User: The target is a bacterial cupin domain protein: MSASGKIQSCRARSVAFLMLVATSIAVAASPGDQLRLDPKDIAALSKGNAGAGTSGVAGIQTTILFGDPAAPGPYTIALRVPAHTTIAAHTHRDNRSAVVVSGTWWFGYGSVNTKDKLKALAPGSFYTEPGDQAHFARTEDQPAVVYITGVGPTDTHYLDASADPRRP
The starting binder is a nanobody: QVKLQESGGGLVQPGESLTLSCAVSVRSFSTYWMGWYRQAPGKQREMVASIFTDGRTIYLDSVKGRFTVSRDNTKNTVKLQMNSLKPEDTAIYYCNAQLEEGYTVDVYWGQGTQVTVSS

Predicted structure:
Amino acid sequence: MSASGKIQSCRARSVAFLMLVATSIAVAASPGDQLRLDPKDIAALSKGNAGAGTSGVAGIQTTILFGDPAAPGPYTIALRVPAHTTIAAHTHRDNRSAVVVSGTWWFGYGSVNTKDKLKALAPGSFYTEPGDQAHFARTEDQPAVVYITGVGPTDTHYLDASADPRRP
Amino acid sequence: QVKLQESGGGLVQPGESLTLSCAVSVRSFSTYWMGWYRQAPGKQREMVASIFTDGRTIYLDSVKGRFTVSRDNTKNTVKLQMNSLKPEDTAIYYCNAQLEEGYTVDVYWGQGTQVTVSS
């Protein structure tokens, strides 16, 4: 009877538990790749909090749809911005263009985020971020999604360095 | 340890010029964004000029054409040439250094140098 106890110990441990190694590798699409992403495909992509060309504001989720914002070449990122978010005036080194995908995106140009310079952009709206020209944004009661395209490498420079949320 | 030391401030008459200098003690100076900020009494500190690692510059609108920022990566210095000074340029001027590393930006300030343009 004691000889039967050795059977179960050999099999269960070594094999099944090493199968828990889930190497989730998020691979951004290269500039030469063909892409057709529907909303479910986009929702399944890896989400980051920060990186090249992002605001660094807490709660904003960034998804790379195309390319690499940190490297030379074209890129597209998707930003998901929670309600009641304020993004202080900042610049990027590259020329960027963008489309509002959902929600209401309050967007403005200038050195200080002020309400009188914000324009409410509904879904389907288009706007630009020329290189080294200051802009700012906010959301009110509705969250927003915007897709931003540029030519990397990109960066983010806040005109008021003390308002940079990436400060540790 | 990053240390910034400003010099070149002083008292001048309207229309005169000053050159501010900032010596930066750091090993990888060329990787830092550099800039000059100013704070007048009772006002918030504002960016005056920034110079990036690739030499691109950004200026406060009211100083464009009068002020020029430059950097020397071999001497670890940043300069602000201030021409055609006006009384409204009176402020404490601060050297600023920033390092963007992935998800963070480290920000360093000098002690400031006073610029006074008599009214």
Where is the site?

Advisor: It lies mostly on the target's loops, taking in A50 to A52, T91, R93, S111, D132 and much of D155 to P168, where A161 sits in a helix. Numbering is sequential along each chain, not an antibody scheme. All structures and binding effects here are predictions and may be mistaken.

User: Take the starting binder as the parent. Is binding up, down or flat after I to R at position 58, in CDR2?

Advisor: Down, by prediction. The mutation trades a hydrophobic side chain for a long, positive one, but neither design settles into a reliable pose, so no contact explains the drop.

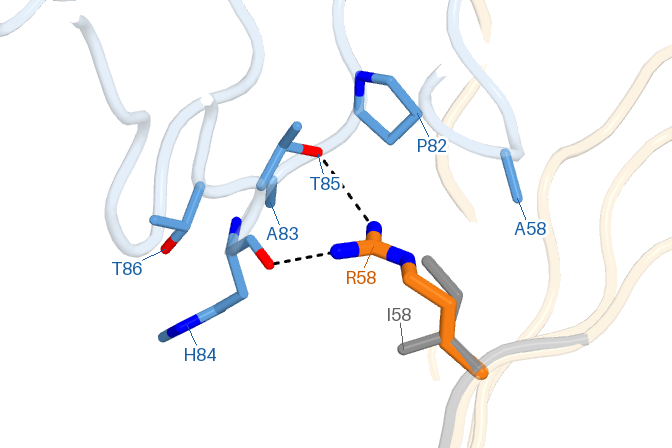
I to R at position 58 near target H84, T85 and T86, with the old binder laid onto the new pose, the old side chain gray, the new one orange and target residues blue. Here and below, any dashes link polar atoms that lie close in one sampled model; the text goes by what most predictions agree on, which may be fewer bonds.

User: If a variant with V to E at position 105, in CDR3, were built, would it beat the parent?

Advisor: Probably not; it is expected to fall short. A small nonpolar residue becomes acidic, and the binder's placement stays uncertain.

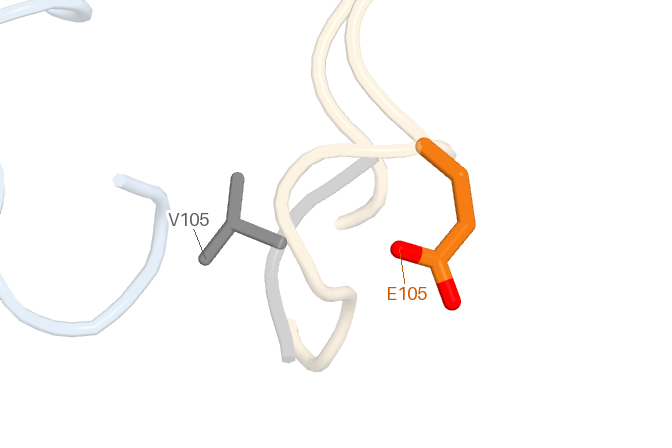
V to E at position 105, with the old binder laid onto the new pose and no target residue near enough to draw.

User: Does V to P at position 107, also in CDR3, tighten binding?

Advisor: No, predicted binding is weaker. Proline restricts the backbone and removes its hydrogen bond donor, though without a trustworthy pose the cause is unknown.

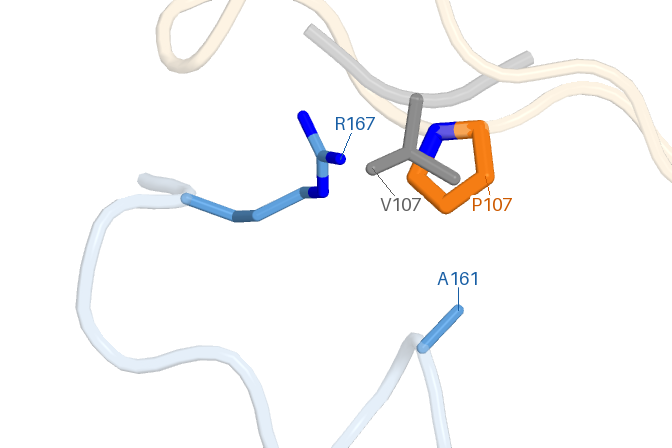
V to P at position 107, with target A161 and R167.

User: Up, down or flat for Q to E at position 98, in CDR3?

Advisor: Down, as computed. The side chain keeps its shape and gains a negative charge, and again no dependable pose emerges.

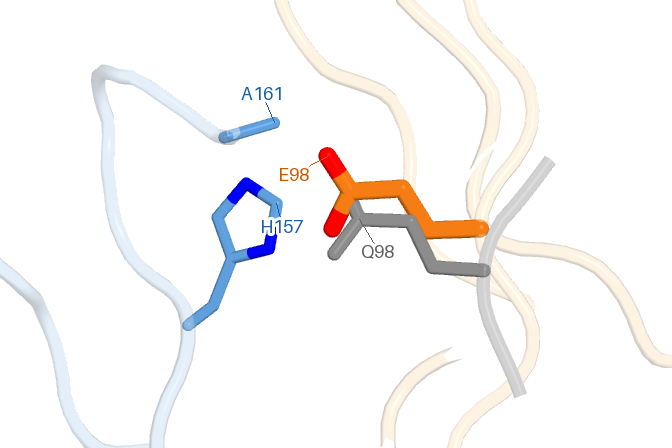
Q to E at position 98, with target H157 and A161.

User: Would S to Y at position 50 together with I to Y at position 58 beat the parent?

Advisor: Probably not; the model puts it behind. Two bulky rings enter CDR2 at once and the pose remains unresolved, so neither can be singled out.

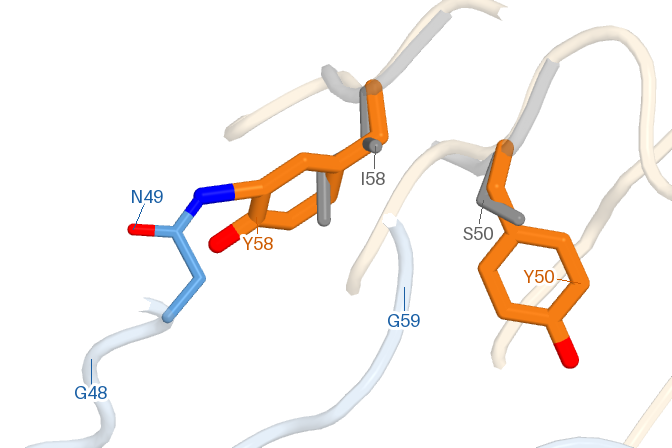
S to Y at position 50 and I to Y at position 58 near target G48, N49 and G59, with the old binder laid onto the new pose.

User: Does the variant with F to Y at position 52, in CDR2, bind more tightly?

Advisor: No, less tightly in the prediction. Only a hydroxyl is added, and the docking is too uncertain to say why that hurts.

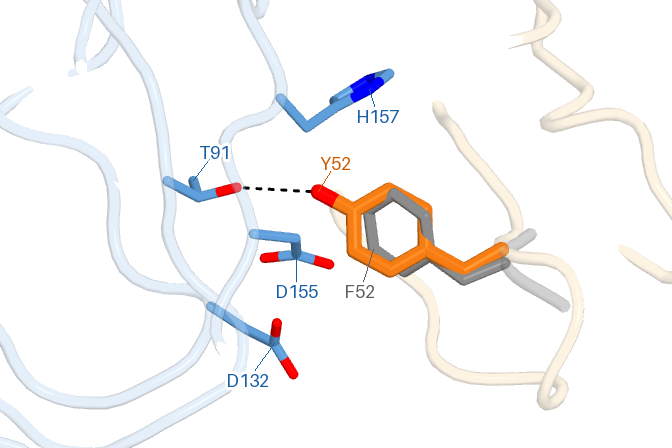
F to Y at position 52, with target T91, D132, D155 and H157.

User: Which way does binding go after Y to G at position 103, in CDR3?

Advisor: Up, by prediction, and this variant becomes the parent. A credible pose now appears, with G103 grazing the target's A50 and R166. Such faint contact explains little; perhaps glycine's flexibility helps the loop settle.

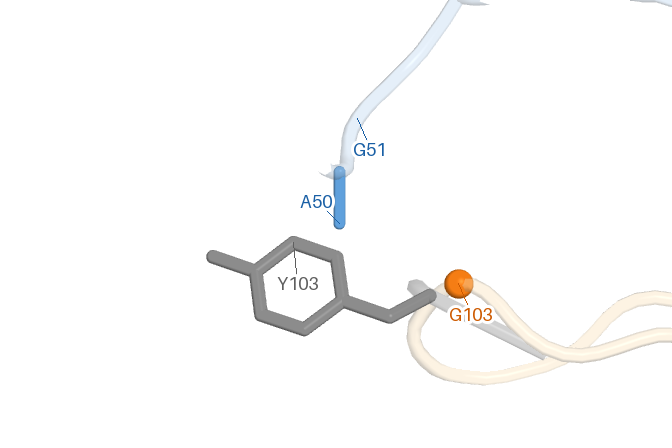
Y to G at position 103, with target A50 and G51.

User: Suppose that position then goes from G to L. Would it beat the new parent?

Advisor: Probably not; it is expected to do worse. The light contacts of G103 give way to an uncertain pose. In this background, the loop may need glycine's freedom.

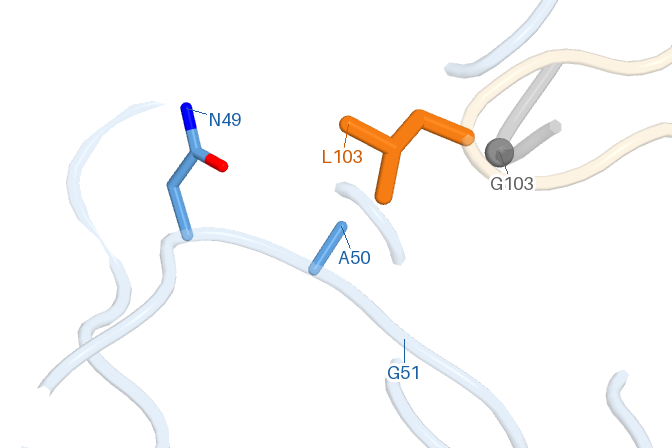
G to L at position 103, with target N49, A50 and G51.

User: Does W to T at position 33, in CDR1, give tighter binding?

Advisor: No, it is predicted to be about as tight, so the parent stays. W33 rests against the target's H157, while threonine only brushes it, suggesting that the large ring is dispensable.

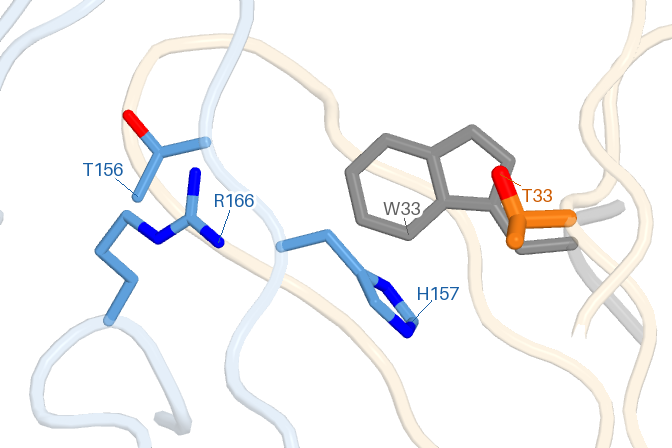
W to T at position 33, with target T156, H157 and R166.

User: And W to I at position 33: up, down or flat?

Advisor: Up, as modelled, and the mutation is carried forward. Like threonine, isoleucine gives up the packing and just skims the target's H157, so contacts don't explain the gain. A compact, fully nonpolar side chain may suit this spot best.

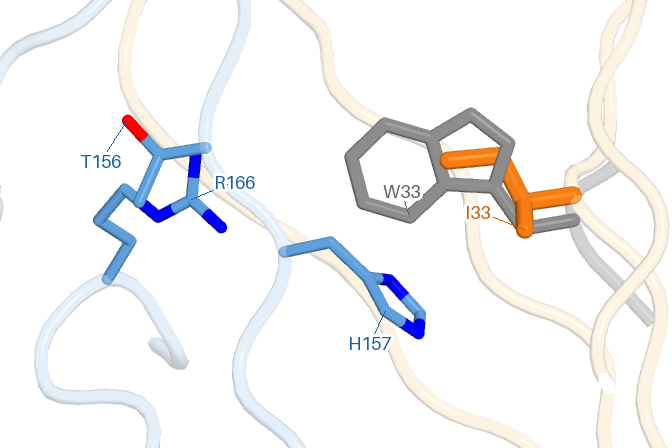
W to I at position 33, with target T156, H157 and R166.

User: Would a variant with D to Y at position 106, in CDR3, outdo that parent?

Advisor: Most likely yes, on the prediction, and it takes over. D106 hardly reaches the target's P168, whereas tyrosine packs against it. Aromatic rings pair well with proline, which plausibly outweighs the lost contact between the binder's Y37 and the target's A161.

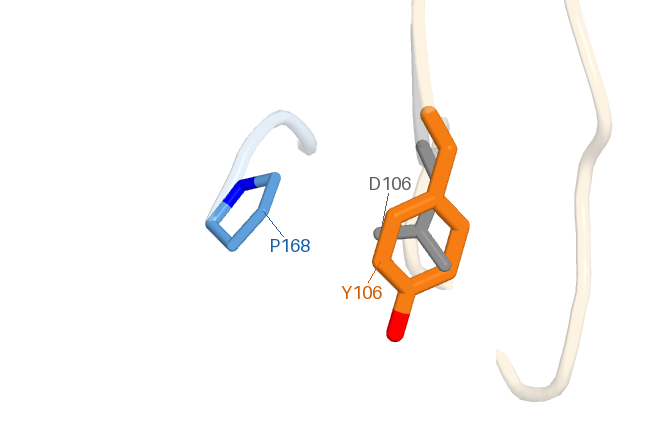
D to Y at position 106, with target P168.

User: Does I to V at position 58 tighten binding?

Advisor: No, computed binding weakens. Both residues lean on the target's D132, and the binder's Y37 and S50 even gain packing with the target's A161 and H157, respectively. The contacts don't account for the loss.

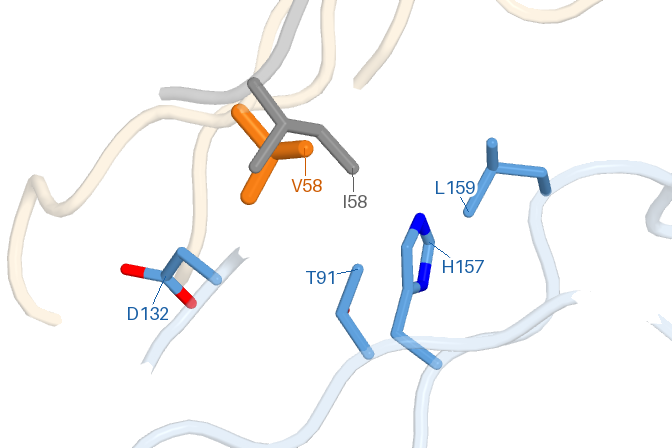
I to V at position 58, with target T91, D132, H157 and L159.

User: Up, down or flat after N to S at position 96 plus Y to H at position 106, both in CDR3?

Advisor: Down, by prediction. Position 96 loses its faint touch on the target's A161, and histidine keeps only marginal contact with the target's P168. The binder's V107 also comes away from the target's R167. Looser packing may be responsible, but the two mutations can't be separated.

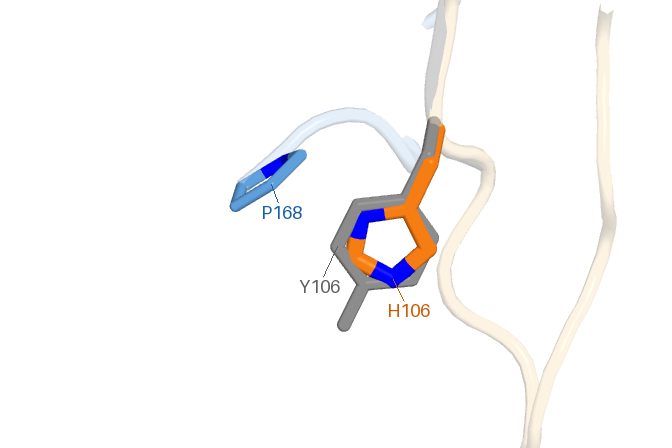
Y to H at position 106, with target P168.

User: If G to Y at position 103 and V to Q at position 107 were built together, would they beat the parent?

Advisor: Most likely yes; predicted binding improves, and both are kept. Where glycine grazes the target's R166, the restored tyrosine lies against its A50 and G51. Glutamine retains valine's packing on the target's A161 and R167, and its amide adds a hydrogen bond to the A161 backbone.

Elsewhere, the binder's M47 forms a backbone hydrogen bond with the target's L159, and the binder's Y37 and S50 pack against the target's A161 and H157. The binder's V105 loses contact with the target's D164. Neither mutation can take sole credit, but glycine's earlier advantage seems to depend on the surrounding sequence.

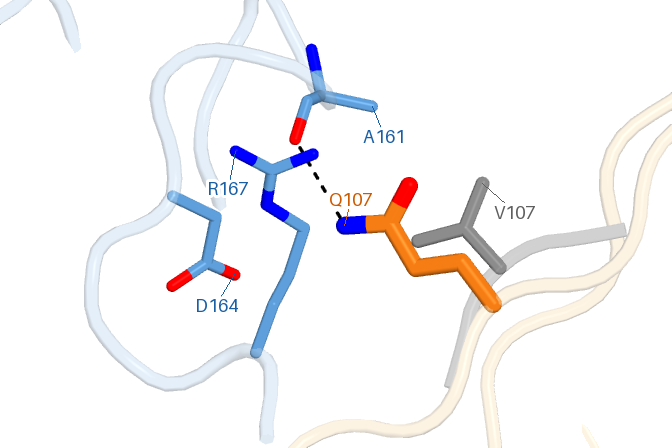
V to Q at position 107, with target A161, D164 and R167.

User: Does Y to E at position 106 bind more tightly than this parent?

Advisor: No, less tightly, as modelled. Tyrosine's packing against the target's P168 disappears, glutamate finds no lasting partner, and the binder's T104 leaves that proline too. As with aspartate, an acid seems a poor match for the nonpolar ring.

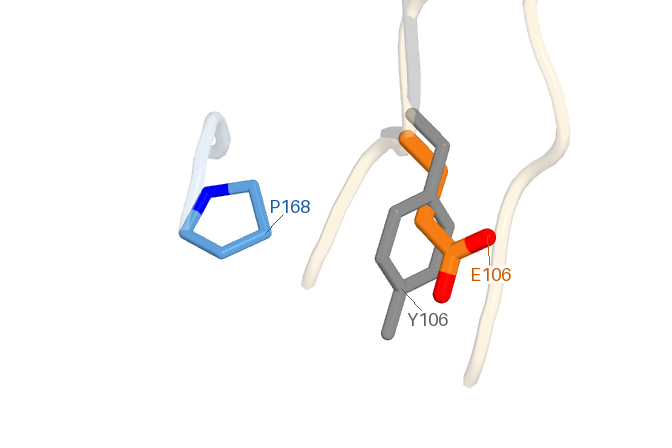
Y to E at position 106, with target P168.

User: Is binding up, down or flat after Y to M at position 103?

Advisor: Flat, by prediction, so tyrosine stays. Methionine keeps the packing on the target's A50 but not on G51, suggesting that an aromatic ring isn't essential here.

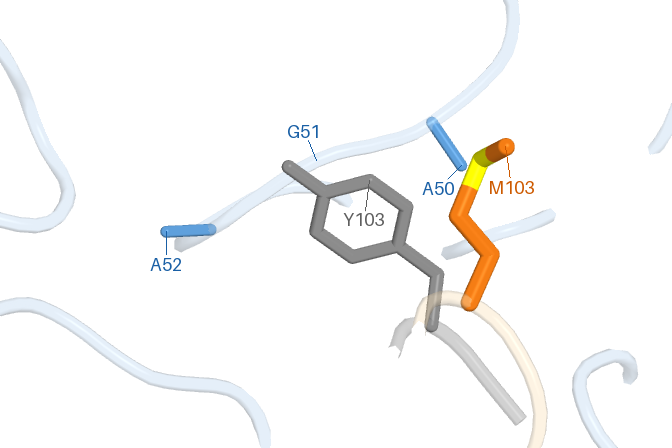
Y to M at position 103, with target A50, G51 and A52.

User: Would I to L at position 58 beat the parent?

Advisor: Probably not; they are expected to be about even, and isoleucine stays. Leucine holds on to the target's D132 while losing H157. Its matching size and hydrophobicity may be enough.

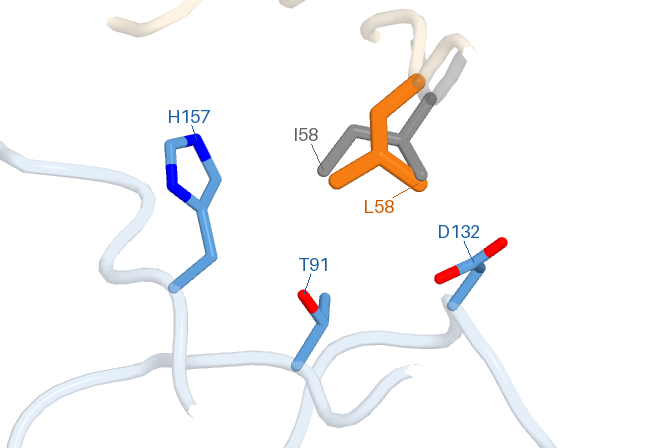
I to L at position 58, with target T91, D132 and H157.

User: Which design is best overall?

Advisor: The current parent: QVKLQESGGGLVQPGESLTLSCAVSVRSFSTYIMGWYRQAPGKQREMVASIFTDGRTIYLDSVKGRFTVSRDNTKNTVKLQMNSLKPEDTAIYYCNAQLEEGYTVYQYWGQGTQVTVSS
It differs from the start by W to I at position 33, D to Y at position 106 and V to Q at position 107. Its predicted binding is far better, and its interface is modelled with confidence.

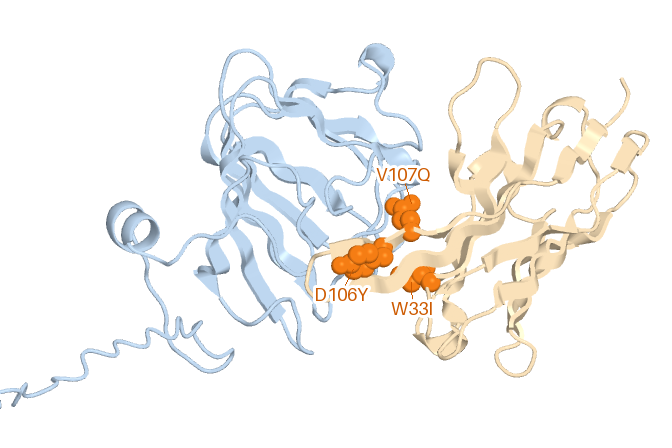
The whole final complex, with the target pale blue, the binder pale orange and side chains that differ from the start as orange spheres.

User: What does this target want from a binder?

Advisor: The predictions favor a CDR3 that follows the target's A161 to P168. That means tyrosine at binder position 106 against the proline and, though tested only in a pair, glutamine at 107 bonding to the A161 backbone. The binder's V105 adds a backbone hydrogen bond to the target's R166. Position 103 takes tyrosine or methionine against the target's A50 in the final background.

In CDR2, the binder's S50, F52 and I58 surround the target's H157, with serine hydrogen bonding to it. The binder's D54 forms a salt bridge with the target's R93, and R56 forms them with the target's D132 and D155, despite lying near the positive R93. The framework contributes M47 on the target's L159, and Y37 and W109 on its A161. These charged and framework residues are untested by mutation.

The predictions also favor isoleucine at 33, and isoleucine or leucine at 58. They argue against acids at 106 and valine at 58 and, less firmly because those poses are uncertain, against acids at 98 or 105, proline at 107, arginine at 58 and added tyrosines in CDR2.